The binder, a nanobody, covers a surface made of loops, stretches of strand and helical residues, with hydrophobic and charged side chains side by side. This surface belongs to a Clostridia protein annotated as a transcription regulator PadR N-terminal domain-containing protein, and the sequence may be just one domain of it.

Target: MMKKGIVTKYKINRLDYLILITLDRLNMTDCYRSMTITEIMSENEYALGVRTNVYKRIKKLIELGYIKKGVIDNHADTFYITEVGKKII

Starting nanobody: QVKLQQSGGGLVQPGGSLRLSCAASESFFSSYPMGWYRQAPGNQRELVATITSSGNQYYADSVKGRFTISRDNAKNTVYLQMNNLEPGDTAVYYCNLLERKTAPDPKDYWGQGTQVTVSS

The two are predicted to dock like this:
Amino acid sequence: MMKKGIVTKYKINRLDYLILITLDRLNMTDCYRSMTITEIMSENEYALGVRTNVYKRIKKLIELGYIKKGVIDNHADTFYITEVGKKII
Amino acid sequence: QVKLQQSGGGLVQPGGSLRLSCAASESFFSSYPMGWYRQAPGNQRELVATITSSGNQYYADSVKGRFTISRDNAKNTVYLQMNNLEPGDTAVYYCNLLERKTAPDPKDYWGQGTQVTVSS
Repeated sequence: MMKKGIVTKYKINRLDYLILITLDRLNMTDCYRSMTITEIMSENEYALGVRTNVYKRIKKLIELGYIKKGVIDNHADTFYITEVGKKII
Repeated sequence: QVKLQQSGGGLVQPGGSLRLSCAASESFFSSYPMGWYRQAPGNQRELVATITSSGNQYYADSVKGRFTISRDNAKNTVYLQMNNLEPGDTAVYYCNLLERKTAPDPKDYWGQGTQVTVSS
């Protein structure tokens, strides 16, 4: 019973996948090597939709351990992909 | 093209201190975060400390309280003050400037490396 809760952790949607591959492809893998939401969206030519939805997905990816917050630069949060996140894509 | 010239380093006894410097050849230095990495023989390069363009400082857990990163934008230089050195700090130290503006091609610039040896 308790072990079936783990299965729901890899139900990521298409937007999640695009965020993760963006970070992985650009080698954004530590708190210094990290991207803002604006940079992630710009890398996808703003095809990811609205910023608030991208932020919602990033919060979920952090909860799942696939992304972590990096340094804050110029008052903006940054994000990077973890080793766990790299394994699901 | 950015050139990063490192200086400092050397041999020191446990408990000693060293200060590493990394000077950039270009005036846009202040616009980007800078980081220090280190690499011991047989290991992957690891992030030691970073300082953002706004001056926020971040450290690896292994060096917190012992190392201090700082920058002097007038001299285009970043520093790593290393206190209470331990044998485990022995490594080649590299500075990095990450030009993280836009894809598709973020640019890395690396210093030449500076050996730090902490002898027991």

Residues are numbered sequentially along each chain, without an antibody numbering scheme. All structures and effects here are computed predictions, and real binding may differ.

## Design 1: position 54

The change is S to D at position 54 in CDR2, where the serine only grazes target D73 and N74. This variant should bind more tightly than the starting design. D54 hydrogen bonds to the backbone of target N74, which probably outweighs the like charge of D73 nearby. Binder R100 also settles against target E39, while binder Y37 loses its hydrogen bond to target R33. This becomes the running best.

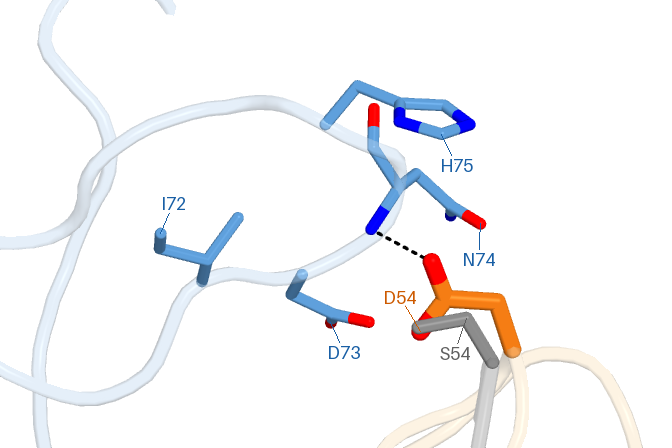
S to D at position 54 near target I72, D73, N74 and H75, with the old side chain gray, the new one orange and target residues blue. Only one of the repeated predictions is pictured each time, with dashes for its possible hydrogen bonds; the description keeps to bonds found in a majority of the models.

## Design 2: position 106

Next is P to M at position 106 in CDR3, where the proline rests on target L26 and M28. With methionine in place, predicted binding is stronger than for the running best. M106 rests on M28 alone, so the contacts don't explain the gain, though a flexible hydrophobic side chain may fit better here. The change is kept.

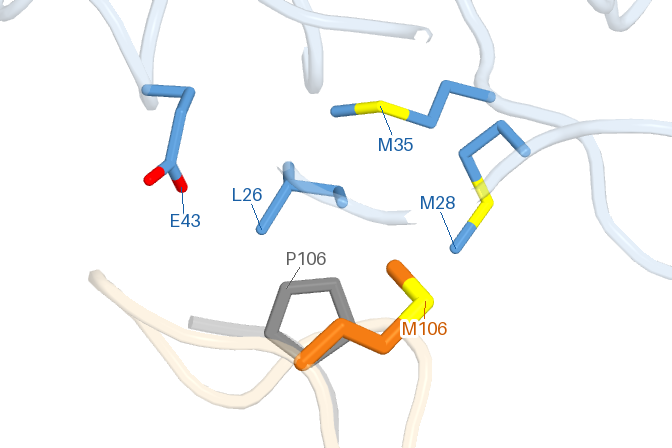
P to M at position 106, with target L26, M28, M35 and E43.

## Design 3: position 106

M to R at position 106 replaces the methionine lying against target M28. Set against the running best, the variant is indistinguishable in predicted binding. R106 forms a salt bridge with target E39, binder Y37 regains its bond to target R33, and the backbone of binder A103 bonds to target E43. These polar gains may only offset the lost hydrophobic contact. M106 stays.

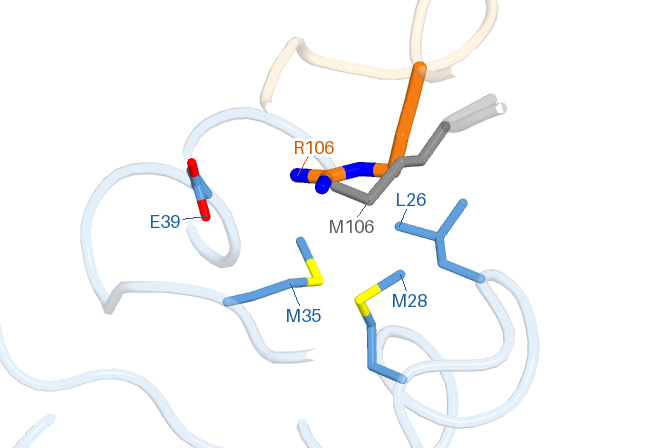
M to R at position 106, with target L26, M28, M35 and E39.

## Design 4: positions 98 and 100

CDR3 takes L to M at position 98 and R to Y at position 100. L98 packs against target Y32 and R33, with a backbone hydrogen bond to Y32. R100 bonds to the backbone of target S34 and forms a salt bridge with E39.

Judged against the running best, the pair confers diminished binding in the model and is dropped. M98 keeps the leucine's contacts, but Y100 finds no stable partner, and binder S53 loses its bond to target N74. The missing positive charge is the likelier cause, though neither change is isolated.

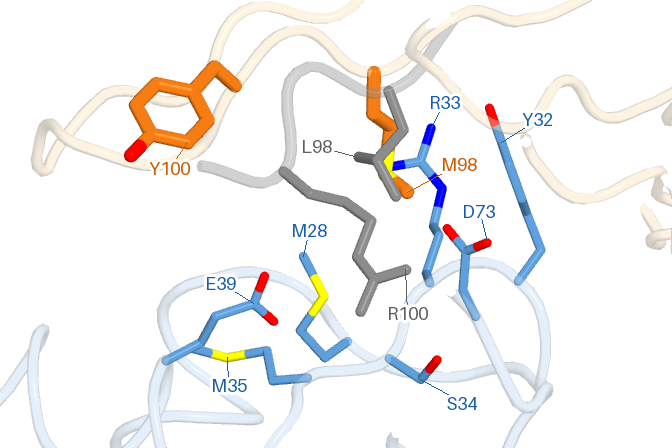
L to M at position 98 and R to Y at position 100, with target M28, Y32, R33, S34, M35, E39 and D73.

## Design 5: positions 33 and 105

This design combines P to I at position 33 in CDR1 with D to R at position 105 in CDR3. P33 lies against target Y32 and bonds to it through the backbone, while D105 brushes target E43. Introducing both sharply lowers predicted affinity, and no reliable binding pose emerges. Losing proline's rigidity beside Y32 could be responsible, but so could the bulky arginine. Neither is kept.

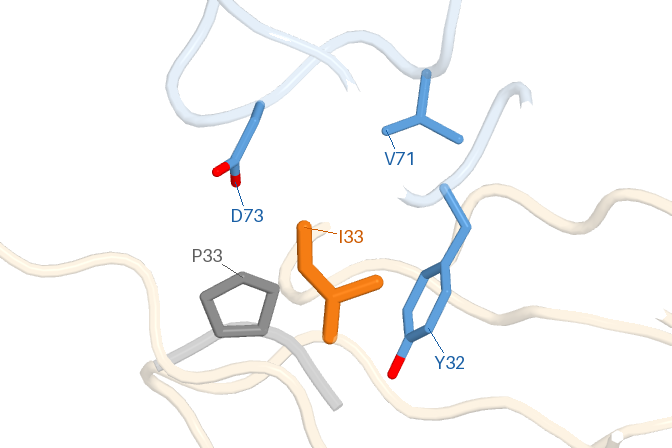
P to I at position 33, with target Y32, V71 and D73.

## Design 6: positions 33 and 100

P to E at position 33 comes with R to L at position 100, replacing residues that touch target Y32 and target S34 and E39, respectively. The variant should bind far less tightly than the running best, and it cannot be placed with confidence. A charge beside the aromatic ring and the removal of a salt bridge are both plausible causes. Both changes are discarded.

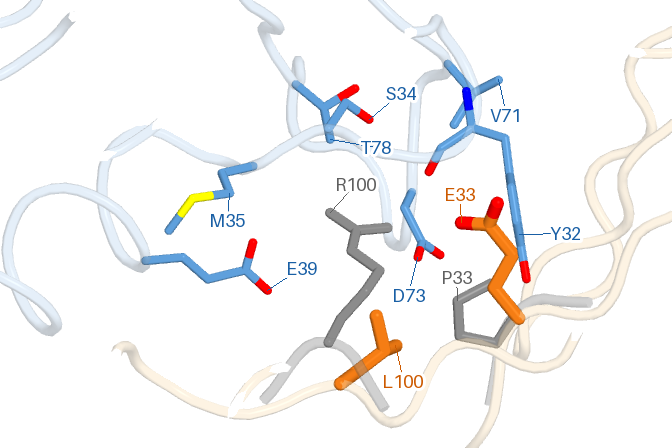
P to E at position 33 and R to L at position 100, overlaid on the earlier pose, with target Y32, S34, M35, E39, V71, D73 and T78.

## Design 7: position 104

The change is P to A at position 104, a CDR3 residue that only skims target L26 and E43. With alanine in place, predicted binding is weaker than for the running best, so P104 stays.

A104 makes equally little contact, but the surroundings shift. Binder A103 packs against target M35 and E39, and binder Y37 bonds to target R33, while binder T52 and S53 lose contacts in the target's D73 and N74 patch. The proline probably matters by shaping the loop.

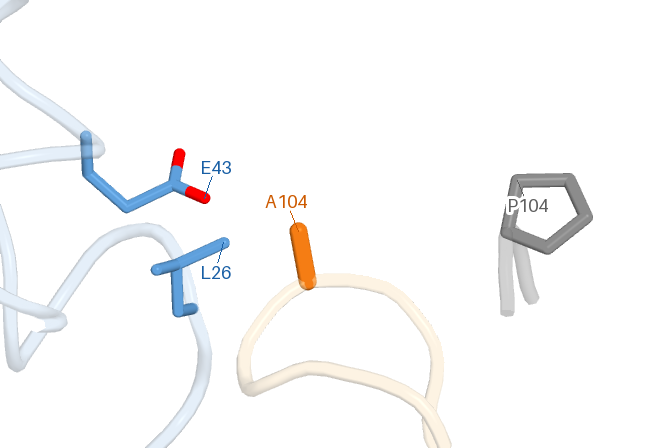
P to A at position 104, with the old binder overlaid on the new pose, near target L26 and E43.

## Design 8: position 104

P to L at position 104 puts a larger side chain at the same glancing contact with target L26 and E43. Compared with the running best, its predicted binding is far inferior, with no dependable pose. Since both smaller and larger replacements fare worse, proline's backbone constraint seems to be what counts. It is retained.

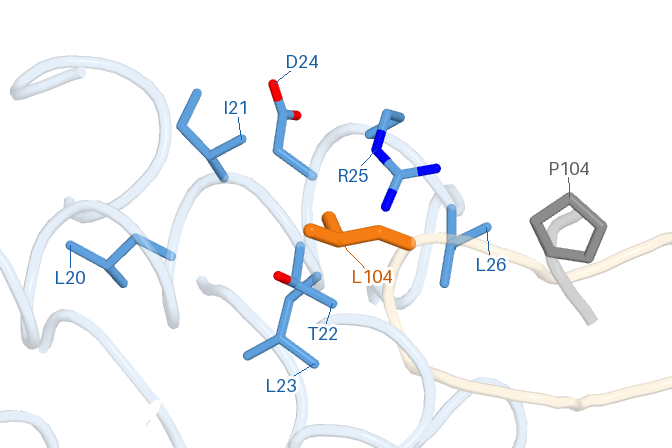
P to L at position 104, overlaid on the earlier pose, with target L20 through L26.

## Design 9: position 98

L to A at position 98 shortens the side chain lying against target Y32 and R33. Judged against the running best, this confers greatly diminished binding in the prediction, and the binder has no convincing placement. Alanine likely leaves a gap beside the tyrosine ring. L98 stays.

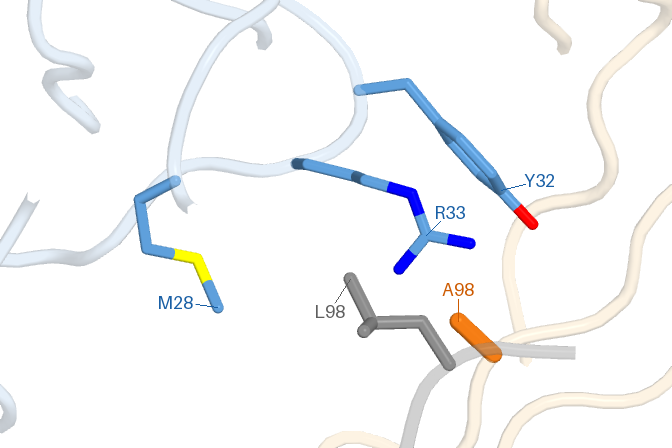
L to A at position 98, with target M28, Y32 and R33.

## Design 10: position 100

R to D at position 100 reverses the charge of the residue that engages target E39 and the S34 backbone. Introducing it lowers predicted affinity steeply and leaves the pose unresolved. An aspartate would lose the salt bridge and probably be repelled by target E39 and D73. R100 stays.

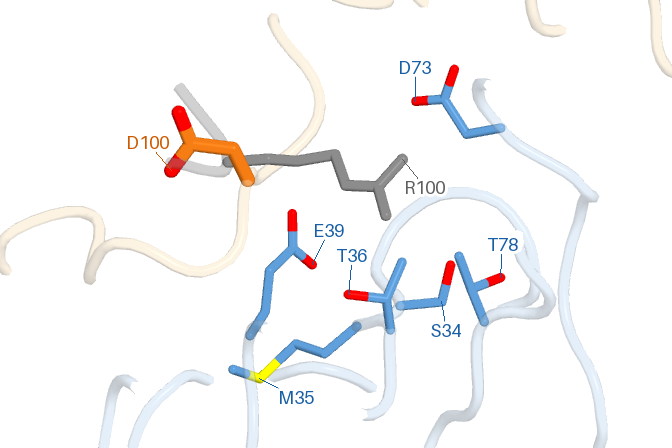
R to D at position 100, overlaid on the earlier pose, with target S34, M35, T36, E39, D73 and T78.

## Design 11: positions 50 and 105

T to N at position 50 in CDR2 is paired with D to S at position 105. T50 sits against target Y32, and D105 hardly reaches target E43. The variant should bind more tightly than the running best, and both changes carry forward.

N50 still sits against Y32, and S105 hydrogen bonds to E43, although binder S53 loses its bond to target N74. Swapping an acid for a neutral hydrogen bond donor beside a glutamate makes chemical sense, but the credit cannot be split between the changes.

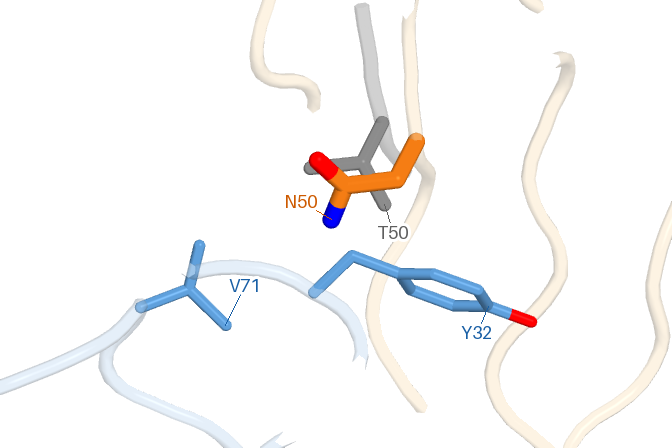
T to N at position 50, with target Y32 and V71.

## Design 12: position 98

The change is L to I at position 98, where the leucine now both packs against target Y32 and bonds to it through the backbone. With isoleucine in place, predicted binding is weaker than for the running best. The packing survives but the hydrogen bond goes, perhaps because isoleucine branches closer to the backbone. Shape appears to matter as well as size, and L98 stays.

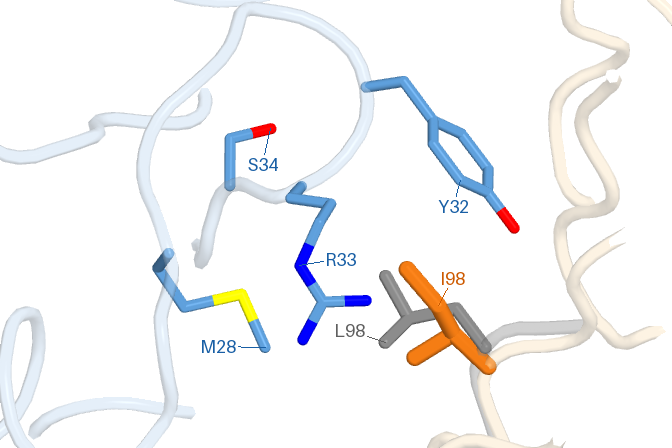
L to I at position 98, with target M28, Y32, R33 and S34.

## Design 13: position 58

Y to F at position 58 removes a hydroxyl in CDR2. The tyrosine lies on target V71 and hydrogen bonds to the I72 backbone. Set against the running best, the variant shows about the same predicted binding. F58 keeps the V71 contact without the hydrogen bond, suggesting that the ring does most of the work. Y58 is retained.

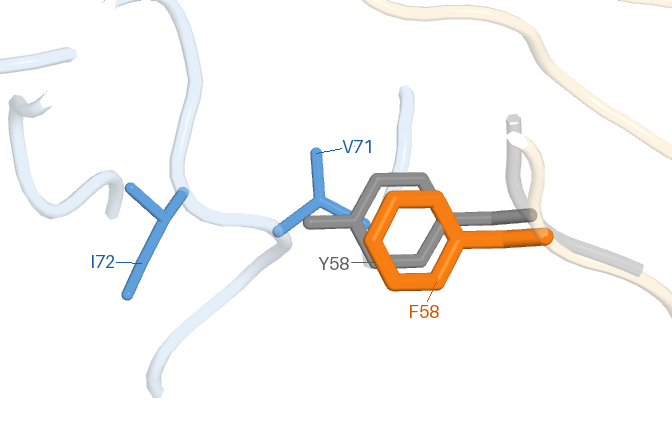
Y to F at position 58, with target V71 and I72.

## Design 14: positions 106 and 108

CDR3 takes M to G at position 106 and D to E at position 108. In the running best, M106 now lies against target M35 and E39, with a backbone bond to E43. D108 packs against target R33 and forms a salt bridge with it.

Together the changes confer much poorer predicted binding and are dropped. G106 only grazes target L26, E108 keeps the salt bridge without the packing, and binder S105 bonds to E43 through its backbone instead of its side chain. Glycine's lost packing and added flexibility are likely culprits, but the longer acid may contribute.

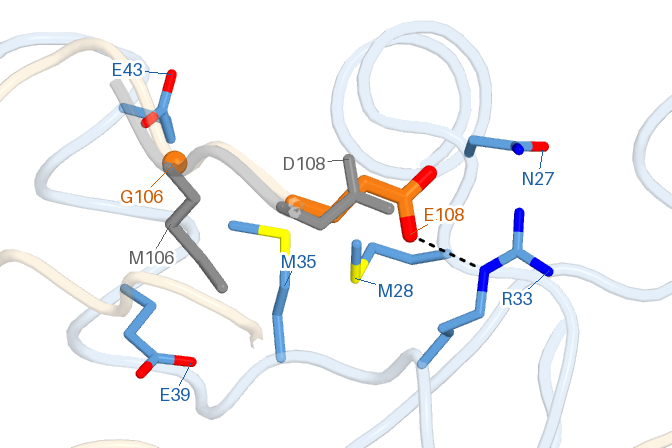
M to G at position 106 and D to E at position 108, with target N27, M28, R33, M35, E39 and E43.

## Design 15: position 35

G to P at position 35 alters a CDR1 residue whose backbone hydrogen bonds to target Y32. Introducing proline greatly lowers predicted affinity. P35 makes no lasting contact, and binder P33 and Y37 lose hold of Y32 too. New contacts from binder Y58, N96 and L98, to target Y32, R33 and M28 respectively, do not compensate. Proline lacks a backbone NH and adds bulk, so it probably disrupts the tyrosine's pocket. G35 stays.

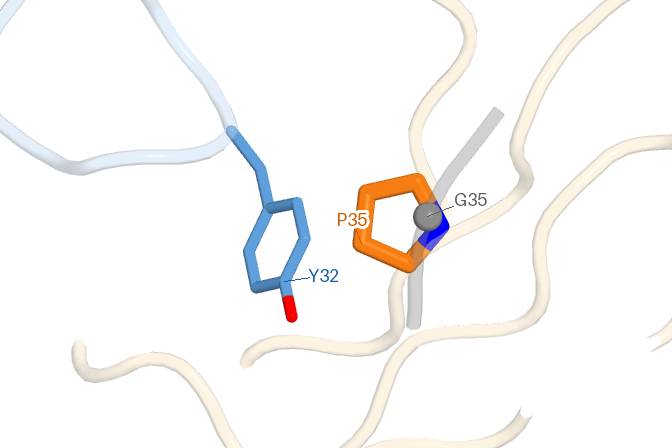
G to P at position 35, with target Y32.

## Design 16: position 58

Y to I at position 58 replaces the residue that contacts target V71 and the I72 backbone. The variant should bind far less tightly than the running best, and it yields no trustworthy pose. Given that phenylalanine is tolerated, this spot seems to need a flat aromatic ring rather than just any hydrophobic group. Y58 stays.

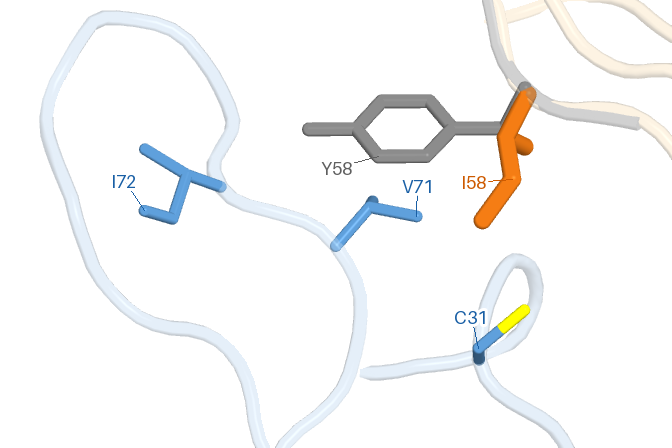
Y to I at position 58, overlaid on the earlier pose, with target C31, V71 and I72.

## Design 17: position 106

M to R at position 106 returns, now alongside N50 and S105, with the methionine touching target M35, E39 and E43. With arginine in place, predicted binding is weaker than for the running best. R106 packs against target L26 and M35 and forms a salt bridge with E39, but both its backbone bond and the S105 bond to target E43 are gone. That may be why a previously neutral change now costs something. M106 stays.

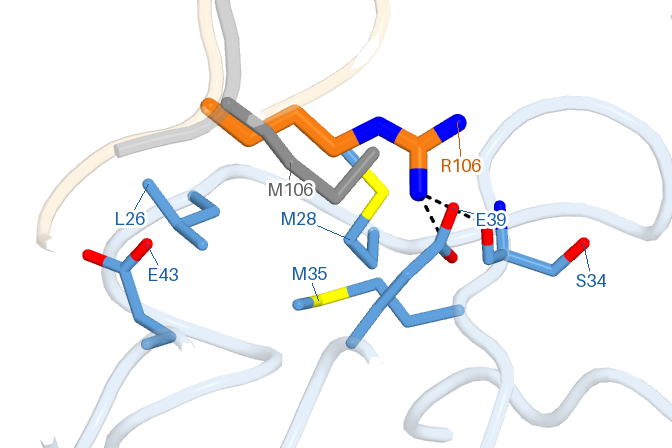
M to R at position 106, with target L26, M28, S34, M35, E39 and E43.

## The overall best and what the target wants

Design 11 is the overall best, carrying N50, D54, S105 and M106. It is predicted to bind far better than the starting nanobody, with moderate confidence in the modelled interface.

Final nanobody: QVKLQQSGGGLVQPGGSLRLSCAASESFFSSYPMGWYRQAPGNQRELVANITSDGNQYYADSVKGRFTISRDNAKNTVYLQMNNLEPGDTAVYYCNLLERKTAPSMKDYWGQGTQVTVSS

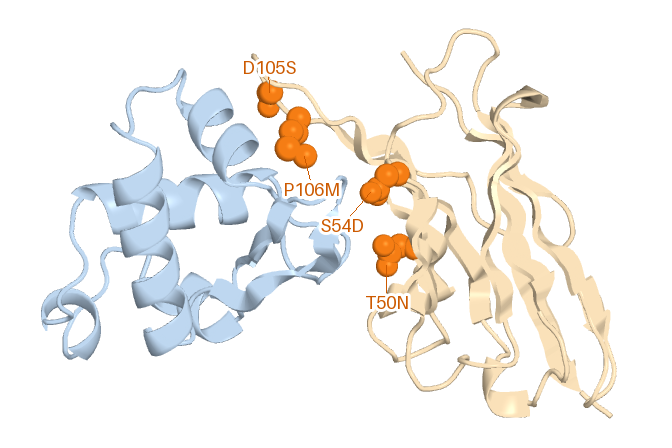
The whole final complex, with the target pale blue, the binder pale orange and side chains that differ from the start as orange spheres.

Above all, the predictions favor a close-fitting pocket for target Y32, built from binder P33, G35, Y37, L47, N50, N96 and L98. Keep glycine at 35 and leucine at 98, avoiding proline at the former and alanine or isoleucine at the latter. P33 also looks worth keeping, though it was only replaced alongside other changes.

Around that pocket, the predictions favor complementary charges: binder R100 against target E39 and D73, and binder D108 against target R33. Avoid an acid at 100 in particular. In CDR2, they favor tyrosine or phenylalanine over isoleucine at 58, against target V71, and aspartate at 54, bonding to the target N74 backbone despite the nearby acid.

Along CDR3, they favor proline at 104, apparently for loop shape, and methionine at 106 against target M35 and E39. Serine at 105, which arrived together with N50, offers target E43 a neutral hydrogen bond partner. An extra salt bridge from position 106 brings no predicted gain, and can come at the expense of the bonds to E43.